# Designing a Nanobody Against a Dyella Nuclear Transport Factor 2 Family Protein

Target, a nuclear transport factor 2 family protein from Dyella: MDAEIALPLLETYAAAWSEPDSVKRLKMLEATWVADGTYYDPHVEVVGHQALADYMQGFQGNVPGGHFVYTTKPDGHHNFFRTHWKLLNEAKATLHVGTSFVQFTEEGRIARVTGFFGEPAAA

Starting nanobody, the first template, numbered sequentially from its first residue: EVQLVESGGGLVQPGGSLRLSCAASDYRVIIIYMGWYRQAPGKGREFVAAIDEKGDTNYADSVKGRFTISRDNSKNTVYLQMNSLRAEDTAVYYCAAIDSRDPFIMYWGQGTQVTVSS

The predicted pose of the binder on its target:
């Protein structure tokens, strides 16, 4: 899967984290994820469009004005991609950083995201 | 489990100054982000100023040039120096923090009242 095809899907997925309209947020996930896709971070496992949309709504309540931007071009091989991101507030202050591993289906939909928070520890 | 304790609020005349402090009580975690929000009566909570672990600062346009945020990493404490105070700065000021473990949890203090009145 080419990075040029993956990028608009990843950007729509990232934008869903800051979409306040619950109907639009769900449609953004339906357009980018398979129905049984699984999101992981160190604290949760979330399966399916509605559950992920609800988790995103909880995030918006907890982190006012929070939104994600990618800080690197997506790179990957086969259907696996890695991404680096910043969490910004409405004034573009950096709240946090992280890395997400993304697995696409062969049909070009997100099947799995595995998120890692913070900078990797130095060796 | 991070607890934030604000201090330094009070009553001040227009044009006056106040210095707010916020100390984080759990030294076992790295605080990535510390910031100040405020809420005036009948309004939503709004962003004021923030500082990250690298010392980079951000300000709301309404406070630029009047407020200065700073950080003492040895005490896990953030300060907000508020100069040239105006009546519209009257609000409860809340400290907020995000630690290195979870970007999806913002910790909040109980708030400190700032009142600007002649």
């Amino acid at each position: 899967m080419d990075a040029e095809i993956a990028l608009p899907l990843l950007e729509t997925y990232a934008a869903a984290w800051s979409e306040p309209d619950s109907v639009k947020r769900l449609k953004m996930l339906e357009a980018t994820w398979v129905a049984d896709g699984t999101y992981y971070d160190p604290h949760v496992e979330v399966v399916g469009h509605q559950a992920l949309a609800d988790y995103m709504q909880g995030f918006q309540g907890n982190v006012p004005g929070g939104h994600f931007v990618y800080t690197t071009k997506p790179d990957g091989h086969h259907n696996f991609f890695r991404t680096h991101w910043k969490l910004l507030n409405e004034a573009k202050a950096t709240l946090h950083v992280g890395t997400s591993f993304v697995q696409f289906t062969e049909e070009g939909r997100i099947a799995r995201v595995t998120g890692f928070f913070g900078e990797p520890a130095a060796a | 489990e991070v607890q934030l304790v604000e201090s330094g609020g009070g009553l001040v005349q227009p044009g006056g100054s106040l210095r707010l402090s916020c100390a984080a009580s759990d030294y076992r975690v790295i605080i990535i982000y510390m910031g100040w929000y405020r809420q005036a009566p009948g309004k939503g909570r709004e962003f004021v100023a923030a500082i990250d672990e690298k010392g980079d600062t951000n300000y709301a346009d309404s406070v630029k040039g009047r407020f200065t945020i700073s950080r003492d990493n040895s005490k896990n404490t953030v300060y907000l120096q508020m100069n040239s105070l105006r009546a519209e700065d009257t609000a409860v000021y809340y400290c907020a923090a995000i630690d290195s473990r979870d970007p999806f949890i913002m910790y909040w203090g109980q708030g400190t009242q700032v009142t600007v009145s002649s």

Every structure and every binding outcome below was computed from predictions, and none has been measured in the laboratory.

## CDR1 and CDR3

Round 1. Position 33 of the binder lies in CDR1 and holds a tyrosine. What happens with Y33Q, which swaps an aromatic ring for a shorter, polar amide?

Result: the modelled interaction gets much weaker, so the template stays as it was. Y33 rests against the target's L95, on a strand. Q33 still touches L95 and adds a side-chain H-bond to the backbone of T94, in the neighboring loop. The new bond does not make up for the change, perhaps because a polar amide suits the greasy L95 less well than a ring does.

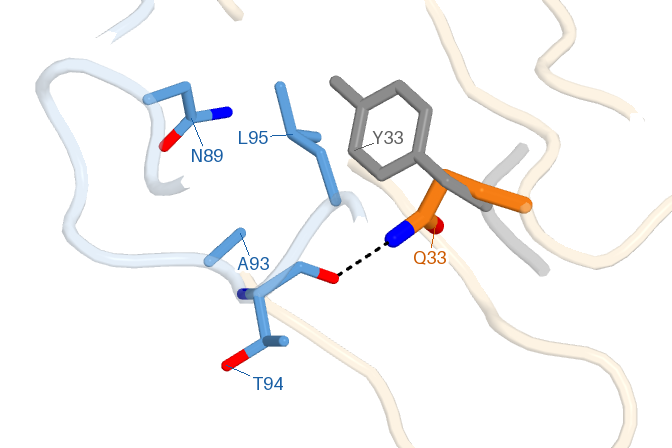
Close-up of Y33Q, with the old side chain in gray, the new one in orange and the target's N89, A93, T94 and L95 in blue. The close-ups each come from a single predicted structure, whose polar contacts are dashed; the text follows the consensus of the predictions, so the two can differ.

Round 2. Two CDR3 residues change together: I98L and P103M. Both new side chains are hydrophobic, like the old ones. Does the template tolerate the pair?

Result: no, the modelled interaction becomes much weaker, and the template is kept. Before the change, I98 touches the target's L95, while P103 sits against H96 and F117, both on strands. Afterwards the model cannot place either new residue with any confidence. Hydrophobic character alone is evidently not enough here, but the pair cannot show which mutation does the harm.

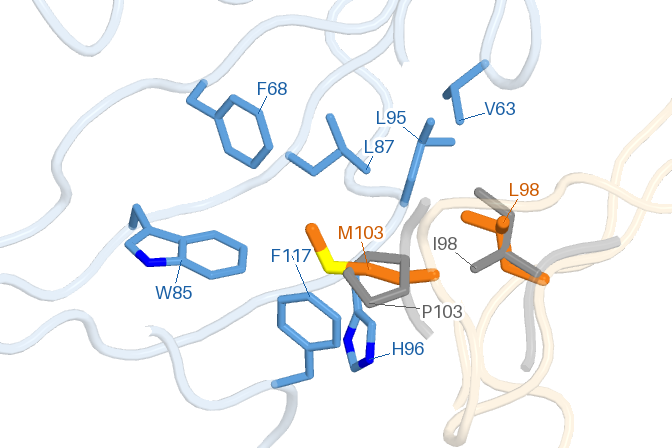
Close-up of P103M and I98L, with the target's V63, F68, W85, L87, L95, H96 and F117.

Round 3. Position 103 is now tested alone. P103R replaces a small, rigid, neutral residue with a long, charged one. Is there room for it?

Result: the modelled interaction is again much weaker, and the template does not change. R103 keeps the contact with F117 but loses the one with H96. Nearby, F104 gives up its backbone H-bond to N62, although M106 and W108 pick up new H-bonds around that same residue. A likely reason for the loss is size: arginine is far bulkier than the proline it replaces.

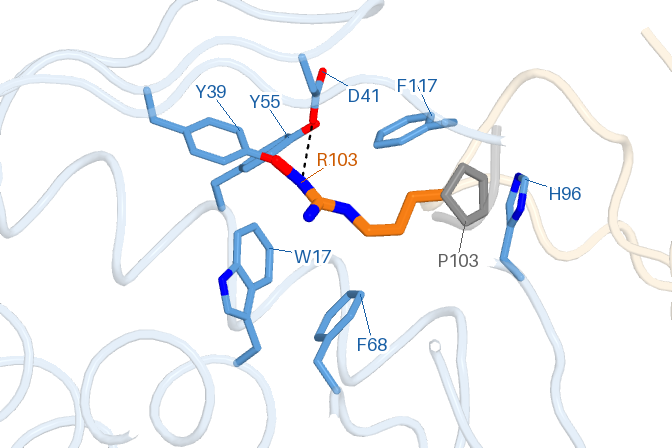
Close-up of P103R, with the target's W17, Y39, D41, Y55, F68, H96 and F117.

## CDR2 and CDR3

Round 4. D52S removes a negative charge in CDR2, and S100L puts a greasy side chain in CDR3. How does the pair fare?

Result: the modelled interaction weakens, and the template stays. D52 has only a marginal contact with T94, and S52 has none that lasts. At position 100 the H-bond to H96 comes from the binder's backbone, and it survives the change to leucine. These contacts hardly account for the drop, and the two mutations cannot be separated.

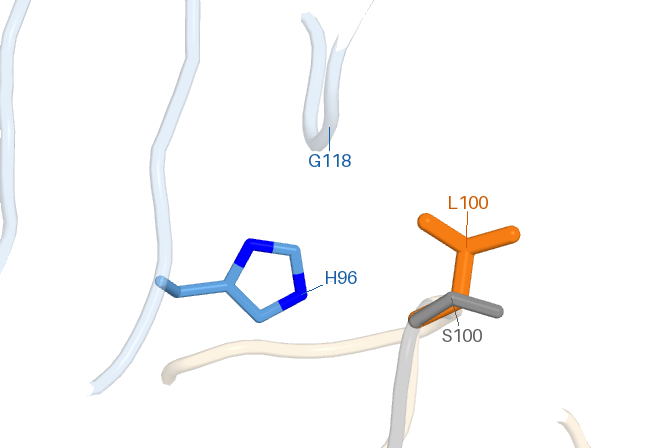
Close-up of S100L, with the target's H96 and G118.

Round 5. Next come neighbors in CDR3: R101K, which keeps a positive charge, and D102G, which removes a side chain altogether. Does the loop still hold?

Result: less well, since the modelled interaction is weaker and the template remains in place. K101 keeps the backbone H-bond to H43, a loop residue of the target. D102 had packed against H43, whereas G102 only grazes H43, H96 and F117. The backbone H-bonds from S100 to H96 and from F104 to N62 disappear too. Glycine has no side chain to pack with, which may contribute, though the pairing leaves this open.

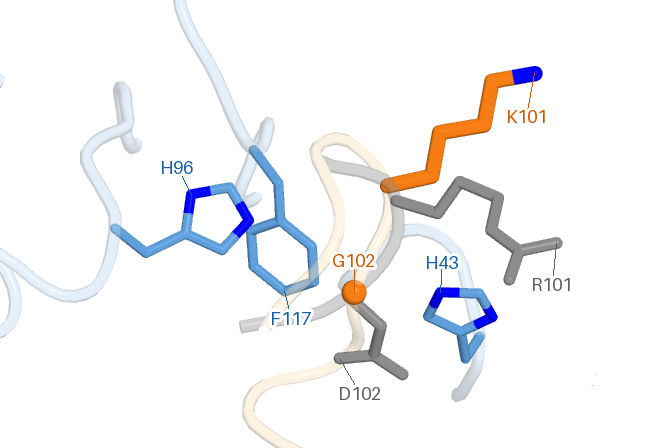
Close-up of R101K and D102G, with the target's H43, H96 and F117.

Round 6. E53F places an aromatic ring in CDR2, while D102R reverses the charge at position 102 in CDR3. Do these two help or hurt?

Result: the modelled interaction gets stronger, and the design with F53 and R102 becomes the new template. Neither E53 nor F53 shows a steady contact with the target in this comparison. R102 still packs on H43 and now forms a side-chain H-bond with it, which the longer arginine may make possible. The backbone contacts shift as well: D99 loses its H-bond to H96 and F104 its H-bond to N62, while M106 gains one with N62. Credit belongs to the pair, not to either member.

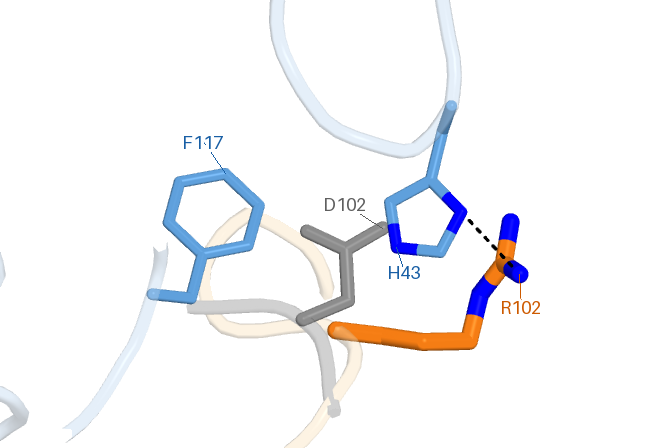
Close-up of D102R, with the target's H43 and F117.

Round 7. With R102 in the template, is its long, charged side chain needed? R102T puts a short, neutral one in its place.

Result: the modelled interaction is essentially unchanged, so the template keeps R102. T102 leaves H43 and touches F117 instead. D99 and F104 regain their backbone H-bonds to H96 and N62, I98 reaches H96, and M106 loses its bond with N62. The gains and losses may roughly cancel, which suggests that the arginine's contact with H43 is replaceable.

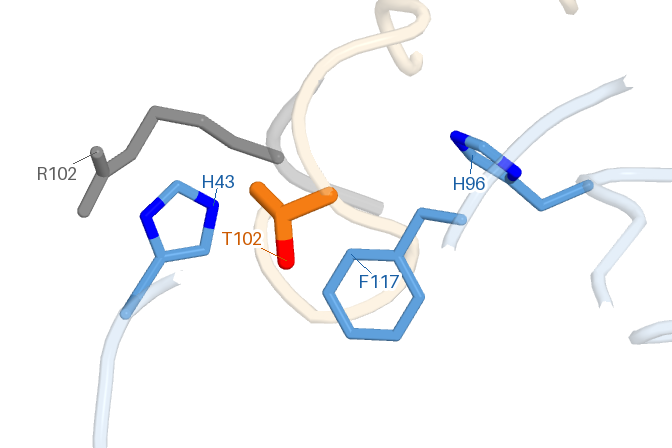
Close-up of R102T, with the target's H43, H96 and F117.

## CDR2 and CDR1

Round 8. Position 54 is in CDR2, beside F53. What does K54F do, trading a flexible positive charge for a flat aromatic ring?

Result: it makes the modelled interaction stronger, and F54 joins the template. K54 comes only loosely near E119, a loop residue of the target. F54 lies against K86, T94 and V97, and D52 next door now packs on A93 and T94 and makes a side-chain H-bond to the backbone of T94. Because this mutation was made alone, the gain can be assigned to it. The ring probably offers more surface for nonpolar contact than the lysine was using.

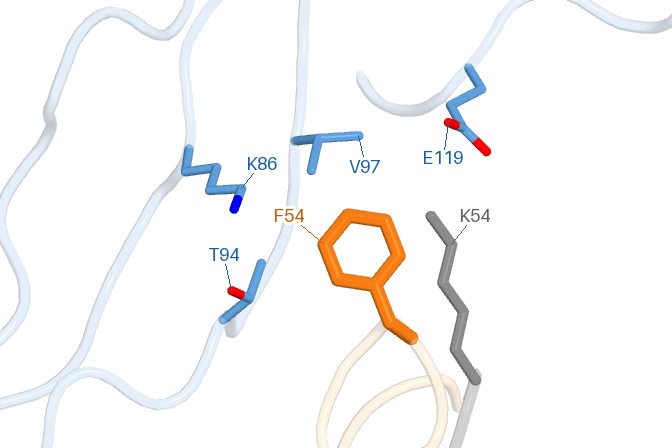
Close-up of K54F, with the target's K86, T94, V97 and E119.

Round 9. I32L, in CDR1, is about as gentle as a mutation can be: same size, same greasiness, different branching. Does the template notice?

Result: strongly, as the modelled interaction gets much weaker and I32 stays in the template. L32 touches H96 just as I32 did. The losses are elsewhere: Y33 no longer H-bonds to N89, and D52 loses its packing on A93 and its H-bond to T94. The altered side-chain shape may disturb these neighbors, but the direct contact at position 32 does not explain the result.

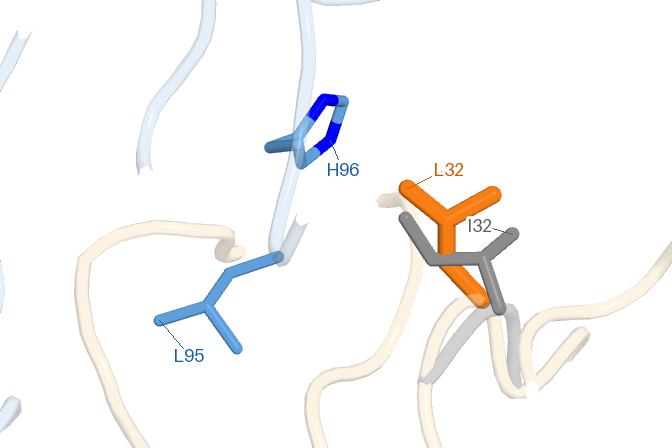
Close-up of I32L, with the target's L95 and H96.

## CDR3 and CDR2

Round 10. Position 103 comes up again, in the improved template. Can P103Y, with a large aromatic ring, make use of the aromatic and histidine neighbors?

Result: the modelled interaction is much weaker, and P103 remains. Y103 actually touches more of the target, adding P42 to H96 and F117, along with a backbone H-bond to H43. M106 and W108 also gain bonds to N62, but S100 loses its backbone H-bond to H96. More contact does not mean a better prediction here. As with arginine, the likeliest problem is a side chain much larger than proline.

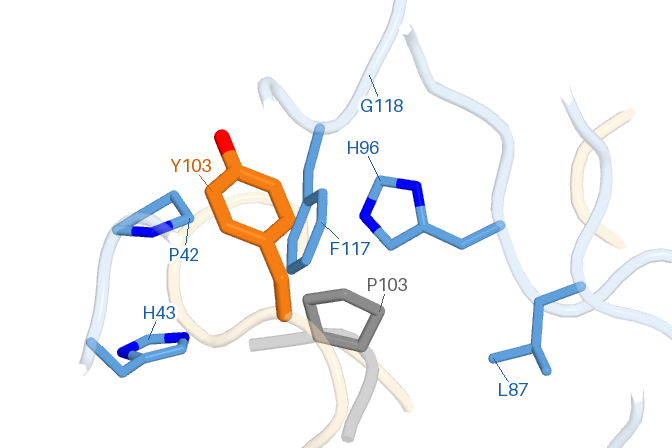
Close-up of P103Y, with the target's P42, H43, L87, H96, F117 and G118.

Round 11. Threonine was tolerated at position 102. Is R102N, another short and neutral replacement, equally acceptable?

Result: no, the modelled interaction gets much weaker, and the template keeps R102. N102 still packs on H43, and D99 gains a backbone H-bond to H96. The damage appears in CDR2, where D52 loses its packing on A93 and its H-bond to T94, and F53 loses its backbone H-bond with T94. Why asparagine should do this when threonine does not is unclear from the contacts.

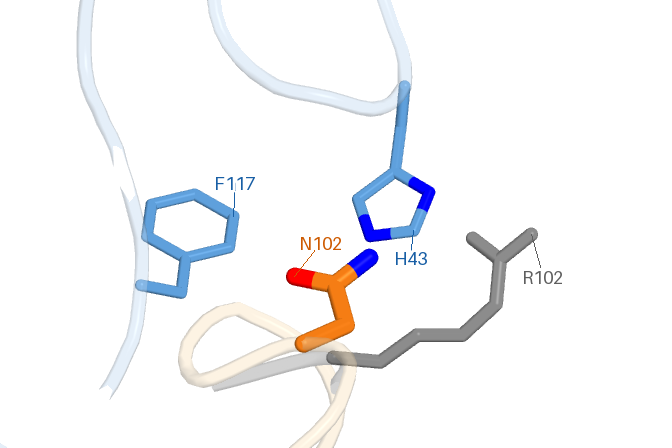
Close-up of R102N, with the target's H43 and F117.

Round 12. F53N swaps a ring for a polar amide in CDR2, and M106T shortens a side chain in CDR3. What becomes of the interface?

Result: the modelled interaction is much weaker, and the template is unchanged. By this stage F53 does touch the target, packing on T94, H96 and V97 and sharing a backbone H-bond with T94. M106 packs on L95 and bonds to N62 through its backbone. Neither replacement can be placed reliably. Both give up nonpolar surface, which may matter, but their effects cannot be told apart.

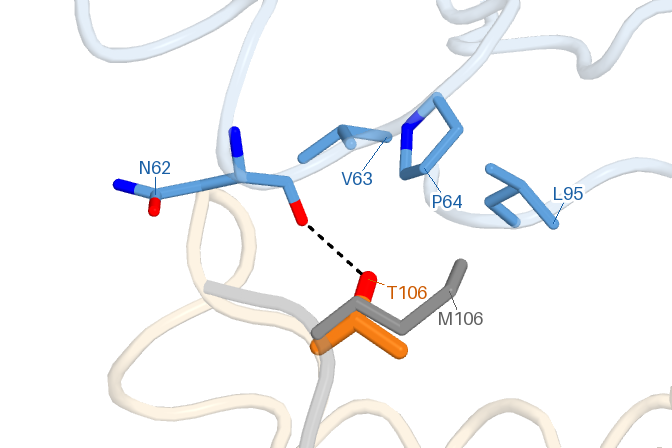
Close-up of M106T, with the target's N62, V63, P64 and L95.

## CDR1, CDR2 and CDR3

Round 13. Two CDR1 neighbors change at once: I32T adds a hydroxyl, while Y33F removes one and keeps the ring. Where does the balance fall?

Result: the modelled interaction gets stronger, and T32 and F33 enter the template. T32 still packs on H96 and gains a side-chain H-bond to the backbone of L95. F33 keeps its place against L95 but gives up the bond that Y33 made to N89. F53 also gains contact with E119, while I98 lets go of L95. The new polar bond at position 32 may offset the lost one at 33, though only the pair was tested.

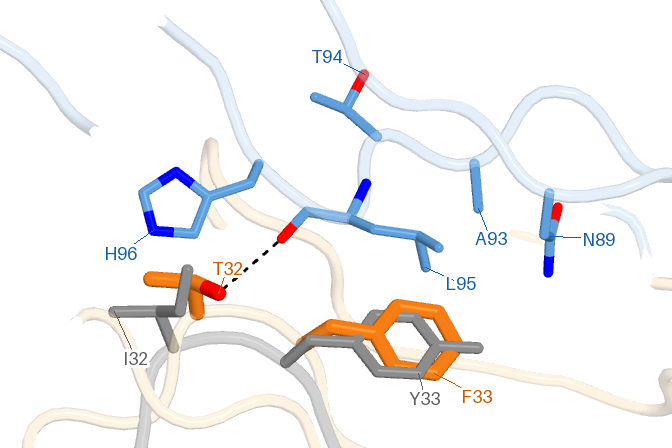
Close-up of Y33F and I32T, with the target's N89, A93, T94, L95 and H96.

Round 14. F54V shrinks the aromatic side chain in CDR2, and S100D brings a negative charge into CDR3. Can the template absorb both?

Result: not fully, because the modelled interaction is weaker and the template stays. V54 loses F54's contacts with K86, T94 and V97, and the H-bonds from D52 and F53 to T94 go as well. D100 keeps the backbone H-bond to H96 and adds one from its side chain. Valine's smaller surface is a plausible cause, but the companion mutation prevents a firm verdict.

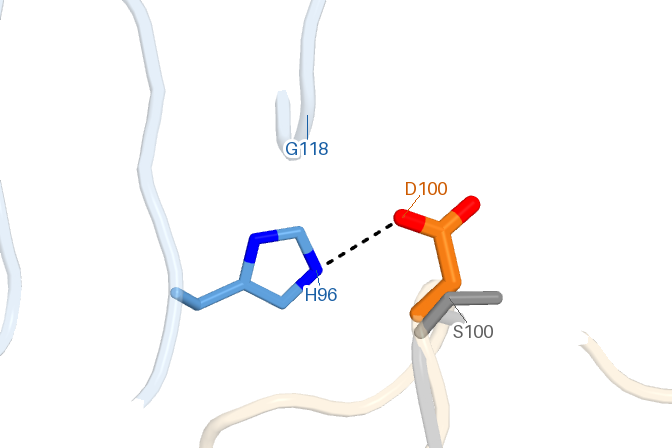
Close-up of S100D, with the target's H96 and G118.

Round 15. D52L and F53L place two leucines side by side in CDR2. Is general greasiness sufficient at this spot?

Result: the modelled interaction becomes much weaker, and D52 and F53 are retained. L52 still packs on T94 but cannot form the side-chain H-bond that D52 made to its backbone. L53 has no steady contact, where F53 had several. F54 also loses K86 and T94, and T32 its bond to L95. The lost polar bond and the lost ring are both reasonable suspects.

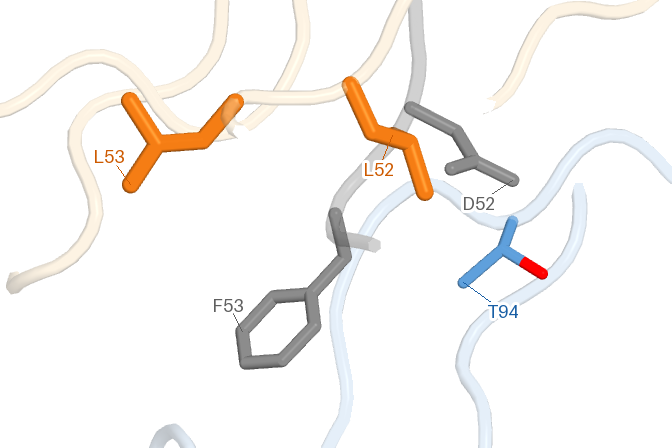
Close-up of F53L and D52L, with the old binder laid onto the new pose and the target's T94 shown.

Round 16. S100T is a small change between two hydroxyl residues, while P103L offers a larger hydrophobic side chain. Does CDR3 accept them?

Result: the modelled interaction is much weaker, and the template stands. T100 keeps its backbone H-bond to H96. L103 touches F68, W85 and L87 as well as H96 and F117, yet R102 loses its contact with H43. Once more, wider contact at position 103 accompanies a poorer prediction, and leucine too is larger than proline.

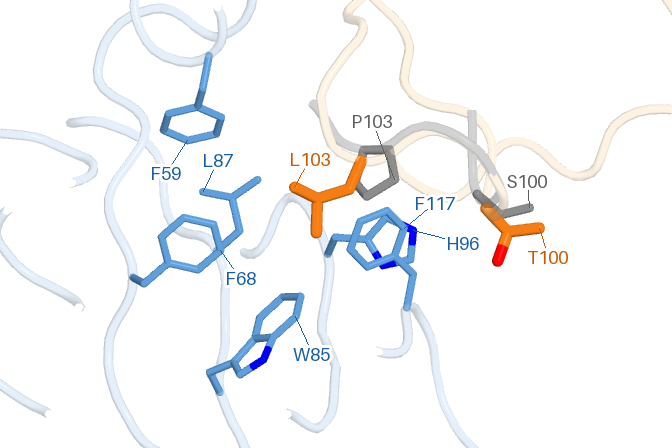
Close-up of P103L and S100T, with the target's F59, F68, W85, L87, H96 and F117.

## The whole complex

The best design is the template from round 13, carrying I32T, Y33F, E53F, K54F and D102R. Its modelled interaction is much stronger than that of the starting nanobody.

Best design: EVQLVESGGGLVQPGGSLRLSCAASDYRVIITFMGWYRQAPGKGREFVAAIDFFGDTNYADSVKGRFTISRDNSKNTVYLQMNSLRAEDTAVYYCAAIDSRRPFIMYWGQGTQVTVSS

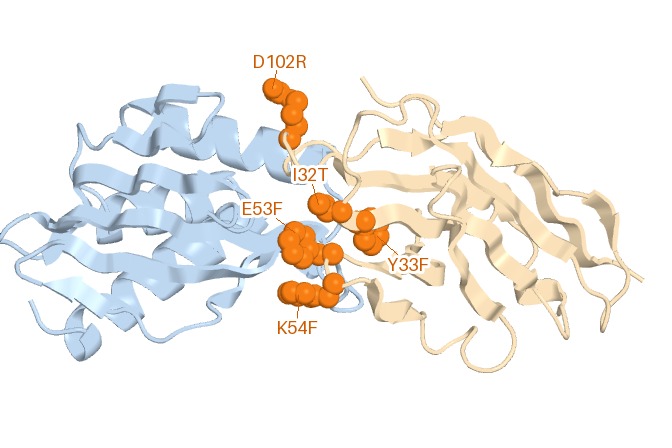
The whole final complex, with the target in pale blue, the binder in pale orange and the side chains that differ from the start as orange spheres.

## What this target wants from a binder

The predictions favor a CDR2 that lays aromatic rings over the target's T94 and V97. Position 54 has the clearest evidence, since phenylalanine helped there on its own. Phenylalanine is also favored at 53, and aspartate at 52, where it can bond to the backbone of T94; replacements at both were tested only in pairs.

In CDR1, position 33 favors an aromatic ring against L95, and glutamine is a poor substitute. Threonine at 32 looks good alongside F33, whereas leucine there was costly in the earlier template.

In CDR3, position 103 favors proline beside H96 and F117. Every replacement tried was larger and did much worse, two of them on their own, even when contacts increased. Position 102 is subtler: arginine and threonine are predicted to be about equal, asparagine is much poorer, and glycine was tried only with a second mutation. F104 was never varied, but it fills an aromatic cluster of W17, Y55, F59, F68 and F117, so keeping it is the cautious choice.

Things to avoid are bulk at 103, loss of the ring at 33 and, more tentatively, smaller or polar side chains at 53 and 54. Positions 98, 100 and 106 changed only in company, so their own preferences remain open.